User: The target is a PIN domain-containing protein from Nostocales: MTAILDISFLVATVDIKDENYGRILDVIVDSKEVLVLPTTVLPEVCHLLASRLGYPTTKQVLTELAHSNVIIEGIDKTDLKRVTEILDQYTDSKLNFVDATIVAIAERMNITKIFTLNKPIFSIISPQHCAGFEIFPE

The starting nanobody, numbered sequentially along its chain, is: ELQLVESGGGLVQAGGSLTVSCAASGRISSRQILGWSRQAPGKERELVAVILDSGETYYADTVKGRFTISRDNAKNTLYLQMNSLKPEDTAMYYCAAFYIYDGTLSYWGQGTQVTVSG

Folding the sequences together gives this model.
């Protein structure tokens, strides 16, 4: 019972002014999932948090993640090979490197749930391990 | 270890006001988010209000402008002031303390019933 935590979802968890804040919080409060955070997501998360909410908030989020039960998951060369296959398969979409790392990690960890506000990107994907991703919030 | 006990529910007429309270027996971490949820019969639980350690608040659209969440750190108590109550506000109201990134570390009270007639 795990879910992958994407950039857009993570940023919205701490941006109380985000129009999606309530939908995001509903997912978290109702969830029994252990969260998996790809390390490839963190650079853009930190950039967005700093630019929108400032450095103190960025430090607080990193501190909370570090003391949480969130699984921090990196990629290796096997993942990178799979990422190149995904990028080739979805060349005509807006799917980027970070999105492809999410798919690769989900496949090898047998994760079917993705927490993201970017439903269009993940809805078109046919992952190798399941019929399709369950995307939250709906 | 942390226990949350709601109180102050009851029967109130439409247009009336009511304040529900949540007493915590135990330490609330500064990293926990405090909030109120509600569940009407046959419906899913709905997050109603949240208060952050900073004092910033969030309200669901269904209650915005009518409900006020507040906290008294000295009494270790969370409040929900409900004004302009409507029959559709009828629900069991639950207090919660949770970690955003650790959904399995959420604490919930047993609830207090609010019934709005008329």

All structures and outcomes here are a model's predictions, plausible but untested by experiment.

The binder's Tyr101 rests against target Leu10, Glu64 and Leu65 and hydrogen-bonds to Thr13. Up, down, or flat: predicted binding after swapping tyrosine 101 to tryptophan?

Reply: Flat. Tryptophan keeps the bond to target Thr13 and the contacts with Glu64 and Leu65, trading Leu10 for Val14, Leu35 and Val61. Either hydrogen-bonding aromatic seems to suit this site. The starting design remains the running best.

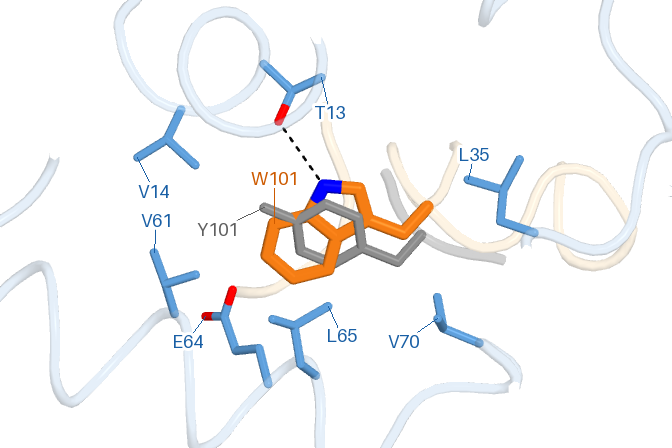
Tyrosine 101 (gray) to tryptophan (orange), with target residues including Thr13, Val14, Glu64 and Leu65 in blue. Each close-up shows one of several predicted models, with close polar atoms joined by dashes; some don't hold up in repeat predictions, and the text doesn't count them.

User: The binder's Leu52 touches target Ile16. Is the leucine 52 to aspartate mutant predicted to bind worse?

Reply: Yes, worse. Aspartate still reaches Ile16, but the binder shifts. Its Arg31 meets target Gln60, while Tyr101 loses its bond to target Thr13 and Asp102 lets go of target Ser68 and Asn69. A charge probably sits poorly beside hydrophobic Ile16.

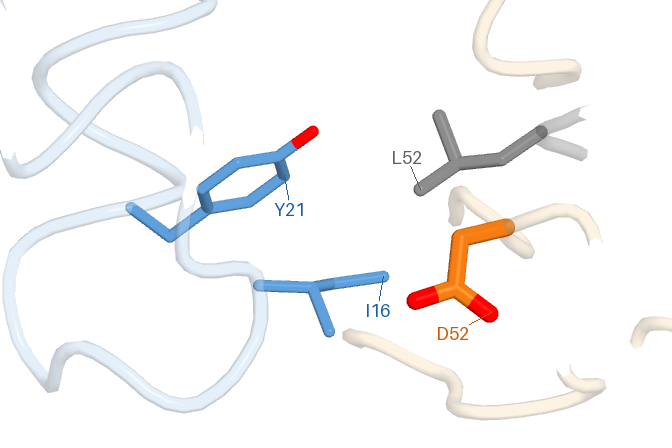
Leucine 52 to aspartate, beside target Ile16 and Tyr21.

User: The binder's Tyr58 lies against target Ile16, Tyr21 and Gly22. Would you expect tyrosine 58 to aspartate to destabilise the complex?

Reply: Yes, it is likely greatly destabilised. The mutant cannot be placed reliably, so its contacts are unknown. A small, charged side chain presumably cannot replace a broad ring on this largely nonpolar patch.

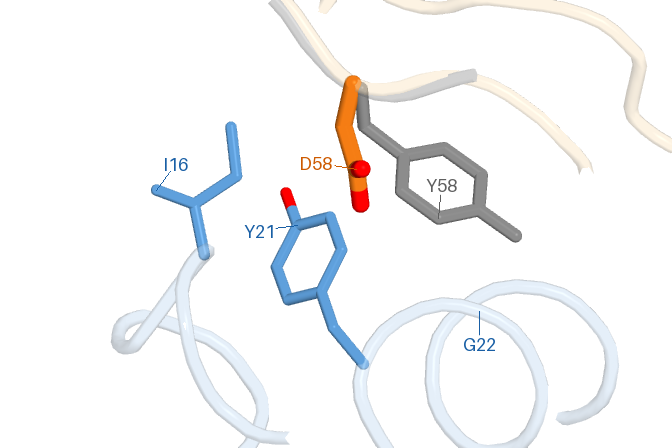
Tyrosine 58 to aspartate, overlaid on the earlier design's pose, with target Ile16, Tyr21 and Gly22.

User: In the binder's CDR3 loop, Ile100 contacts target Thr13 and Leu25. Up, down, or flat: modelled binding after isoleucine 100 to leucine?

Reply: Up, making this the running best. Leucine keeps only Thr13, and binder Leu52 eases off target Ile16. However, binder Arg31 gains a salt bridge to target Glu64, while Phe98 and Tyr101 reach target Ile28 and Val61, respectively. Moving the side chain's branch away from the backbone may help its neighbours settle.

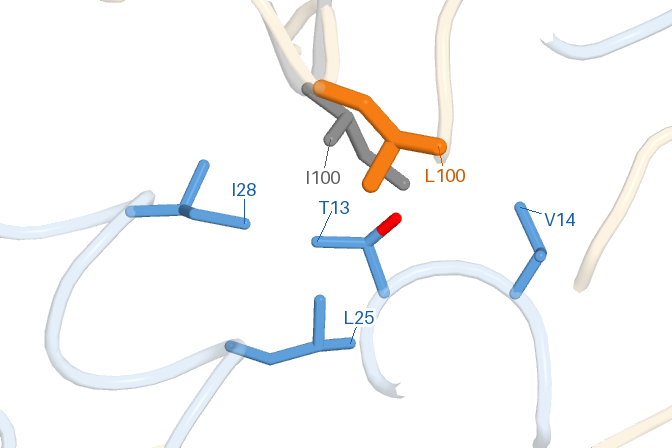
Isoleucine 100 to leucine, among target Thr13, Val14, Leu25 and Ile28.

User: The binder's Tyr58 still covers target Ile16, Tyr21 and Gly22. Is the tyrosine 58 to isoleucine mutant expected to bind worse?

Reply: Yes, far worse. Isoleucine holds Ile16 and Tyr21 but misses Gly22. Hydrophobicity alone seems insufficient: a flat ring can probably lie over the glycine's exposed backbone as a branched chain cannot.

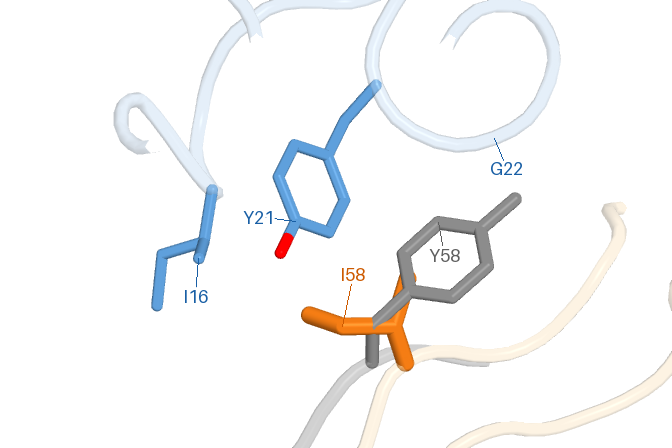
Tyrosine 58 to isoleucine, facing target Ile16, Tyr21 and Gly22.

User: With Tyr58 on that patch, the binder's Phe98 meets target Leu25, Ile28 and Val29. Would you expect tyrosine 58 to tryptophan plus phenylalanine 98 to arginine to destabilise the complex?

Reply: Yes, it is likely destabilised. Tryptophan covers the same patch, and binder Leu52 regains target Ile16. Arginine keeps target Ile28 and Val29 and hydrogen-bonds to the backbone of Ile28 and Ser31, but loses Leu25. A charge on this hydrophobic surface may be costly, though neither swap is tested alone.

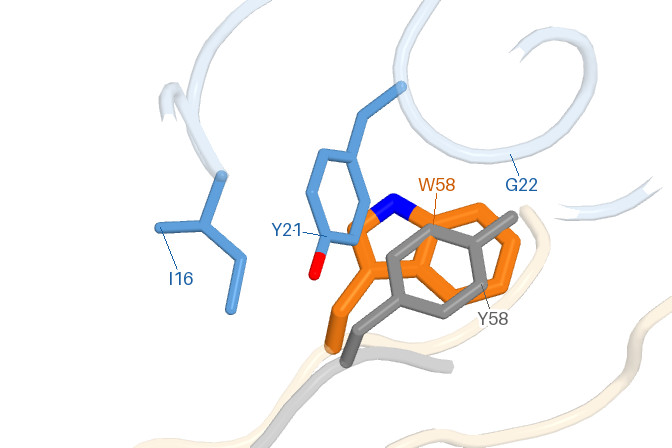
Tyrosine 58 to tryptophan, against target Ile16, Tyr21 and Gly22.

User: The binder's Leu100 touches target Thr13. Up, down, or flat: predicted binding after leucine 100 to valine?

Reply: Down. Valine still meets Thr13, and binder Leu52 recovers target Ile16, but the Arg31 salt bridge to target Glu64 disappears and binder Tyr101 loses its packing against target Leu10 and Thr13. Like isoleucine, valine branches next to the backbone, which may suit this loop less well.

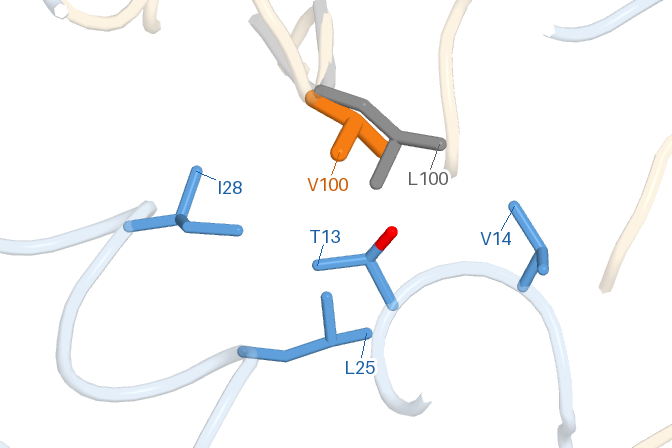
Leucine 100 to valine, among target Thr13, Val14, Leu25 and Ile28.

User: The binder's Leu52 only grazes target Ile16 and Tyr21, while Tyr58 lies on both and on Gly22. Is the mutant with leucine 52 to methionine and tyrosine 58 to tryptophan predicted to bind worse?

Reply: No, better, and both swaps join the running best. Each new residue touches much what the old one did, and binder Asp102 comes near the like-charged target Glu64, so the contacts don't explain the gain. A broader ring may cover the patch more fully, but either swap could be responsible.

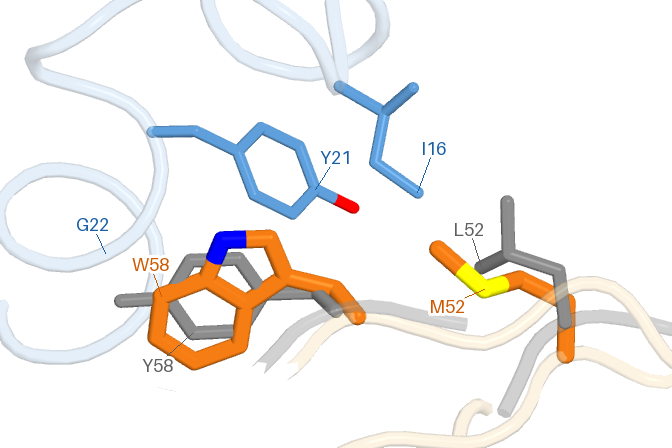
Leucine 52 to methionine and tyrosine 58 to tryptophan, with target Ile16, Tyr21 and Gly22.

User: The binder's Arg31 pairs with target Glu64 and touches His67, and its Phe98 sits on target Leu25, Ile28 and Val29. Would you expect arginine 31 to tyrosine plus phenylalanine 98 to tyrosine to destabilise the complex?

Reply: Yes, likely by a large margin. Tyr31 finds no lasting contact, and Tyr98 keeps only Val29. Among other rearrangements, binder Trp58 trades target Ile16 for Leu25, and binder Leu47 loses a backbone hydrogen bond to target Asp26. Both the missing salt bridge and a hydroxyl on a nonpolar surface could contribute.

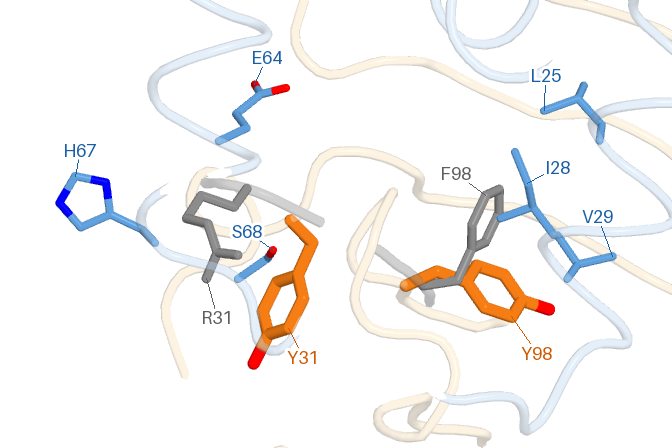
Arginine 31 and phenylalanine 98 each to tyrosine, near target Leu25, Ile28, Val29, Glu64 and His67.

User: The binder's Thr57 just brushes target Ile16, and its Ser106 skims target Ile28, Val29 and Ser31. Up, down, or flat: computed binding after threonine 57 to tyrosine plus serine 106 to tryptophan?

Reply: Sharply down. Tyr57 hardly reaches Ile16, and Trp106 has no stable partner. Binder Phe98 loses target Ile28, although Asp102 moves clear of target Glu64. Tryptophan may be too bulky here, but the swaps' effects cannot be separated.

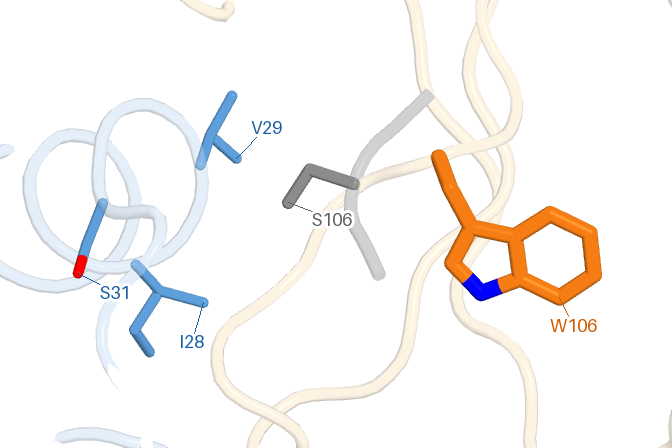
Serine 106 to tryptophan, near target Ile28, Val29 and Ser31.

User: The binder's Gly103 makes only glancing contact with target Ser31, Lys32 and Glu33. Is the glycine 103 to threonine mutant expected to bind worse?

Reply: No, better, so it becomes the running best. Threonine nestles against target Ile28, Ser31 and Leu35 and hydrogen-bonds to the Glu33 backbone. Binder Thr104 gains target Val34, while Asp102 loses its packing against target Asn69. With a methyl and a hydroxyl, threonine probably fills a partly polar space that glycine leaves empty.

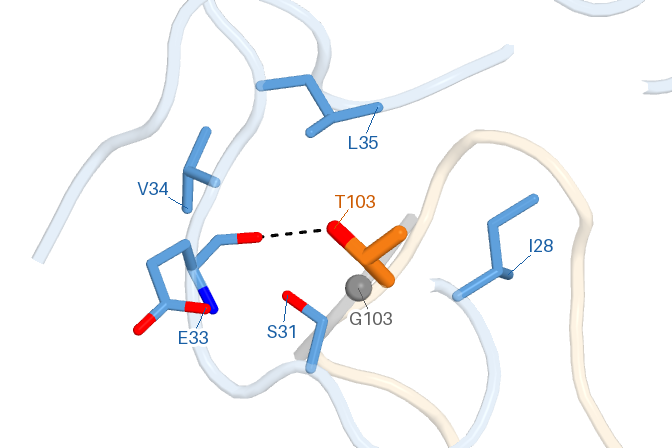
Glycine 103 to threonine, among target Ile28, Ser31, Glu33, Val34 and Leu35.

User: The binder's Asp102 touches target Ser68 and hydrogen-bonds to the Asn69 backbone. Would you expect aspartate 102 to leucine to destabilise the complex?

Reply: Yes, it is likely severely destabilised, and no dependable binding arrangement emerges. Leucine is similar in shape, but its side chain cannot accept a hydrogen bond, which suggests that this polar link anchors the loop.

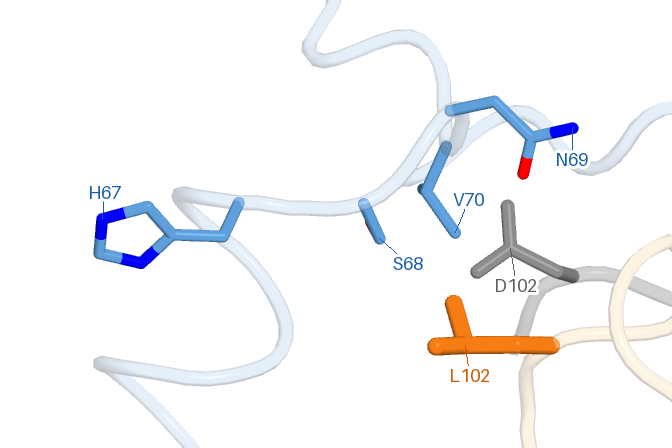
Aspartate 102 to leucine, beside target His67, Ser68, Asn69 and Val70.

User: The binder's Trp58 covers target Ile16, Tyr21 and Gly22, and its Tyr101 bonds to target Thr13 amid Leu10, Val61, Glu64 and Leu65. Up, down, or flat: predicted binding after tryptophan 58 to serine plus tyrosine 101 to serine?

Reply: Far down, with no trustworthy placement of the binder. Removing both rings presumably strips away much of the buried surface, though each swap's share is unknown.

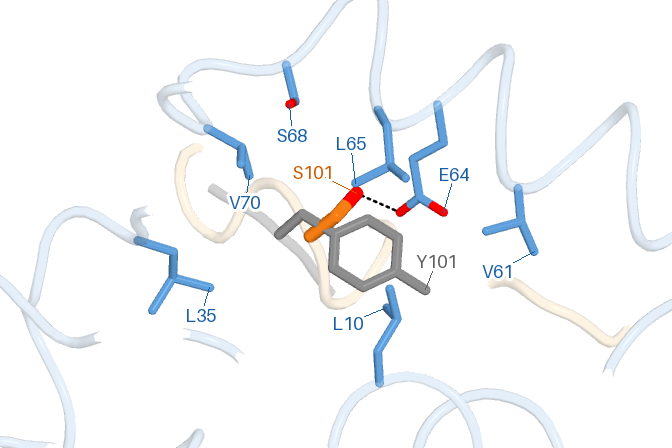
Tyrosine 101 to serine, with target Leu10, Val61, Glu64 and Leu65.

User: The binder's Thr57 lightly touches target Ile16, while Trp58 spans that residue, Tyr21 and Gly22. Is the mutant with threonine 57 to tyrosine and tryptophan 58 to phenylalanine predicted to bind worse?

Reply: Yes, worse. Phenylalanine meets the same residues and Tyr57 stays peripheral, but binder Glu56 loses target Ile16. The smaller ring may cover less, or the cost may come from Tyr57, which also appears in an earlier losing pair.

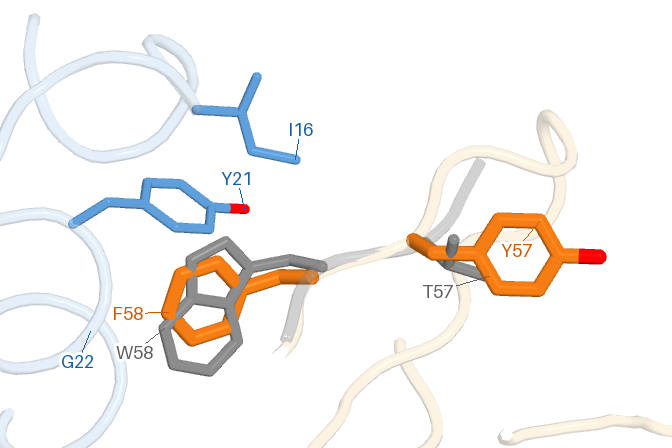
Threonine 57 to tyrosine and tryptophan 58 to phenylalanine, with target Ile16, Tyr21 and Gly22.

User: The binder's Phe98 presses against target Leu25, Ile28 and Val29. Would you expect phenylalanine 98 to asparagine to destabilise the complex?

Reply: Yes, it is likely much less stable. Asparagine retains only Val29. Binder Leu100 leaves target Thr13, and binder Leu47 and Ser106 lose their hydrogen bonds to target Asp26 and Val29, respectively. A large nonpolar ring on this helix probably supports the surrounding contacts too.

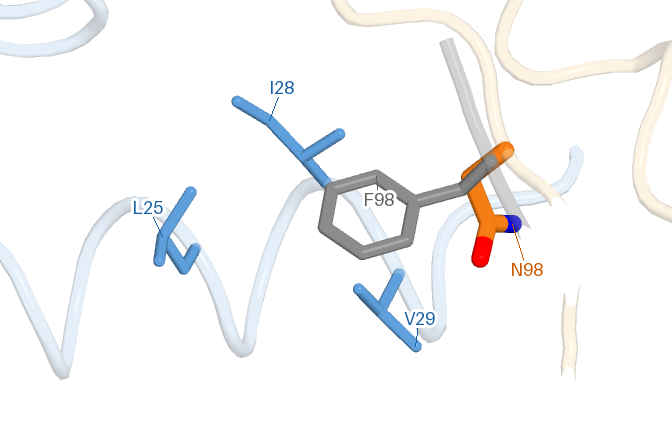
Phenylalanine 98 to asparagine, facing target Leu25, Ile28 and Val29.

User: Which design comes out best, and what does this target want from a binder?

Reply: The best carries leucine 52 to methionine, tyrosine 58 to tryptophan, isoleucine 100 to leucine and glycine 103 to threonine. It has a confidently modelled interface and is predicted to bind far better than the start: ELQLVESGGGLVQAGGSLTVSCAASGRISSRQILGWSRQAPGKERELVAVIMDSGETWYADTVKGRFTISRDNAKNTLYLQMNSLKPEDTAMYYCAAFYLYDTTLSYWGQGTQVTVSG

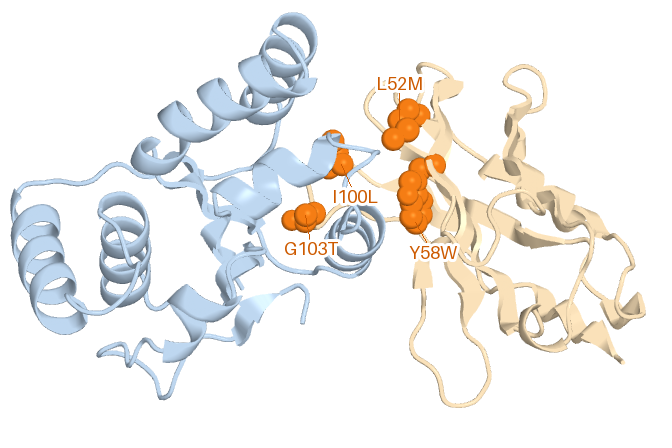
The final complex, with the target pale blue, the binder pale orange and side chains that differ from the start as orange spheres.

The predictions favour aromatic anchors on the target's hydrophobic patches. Binder position 58 wants a broad ring over target Ile16, Tyr21 and Gly22, with tryptophan doing best alongside binder Met52. Position 98 suits phenylalanine against the target helix bearing Leu25, Ile28 and Val29. Position 101 takes tyrosine or tryptophan, which both pack and hydrogen-bond to target Thr13.

Around these, the predictions favour leucine at 100, small polar residues that bond to the target's backbone (Asp102 and Thr103), and probably Arg31 opposite target Glu64. They argue against aspartate at 52, non-aromatic residues at 58, more polar residues at 98, branching next to the backbone at 100 and a nonpolar side chain at 102. Bulky rings at 57 and 106 also look unfavourable, though that evidence comes only from paired swaps.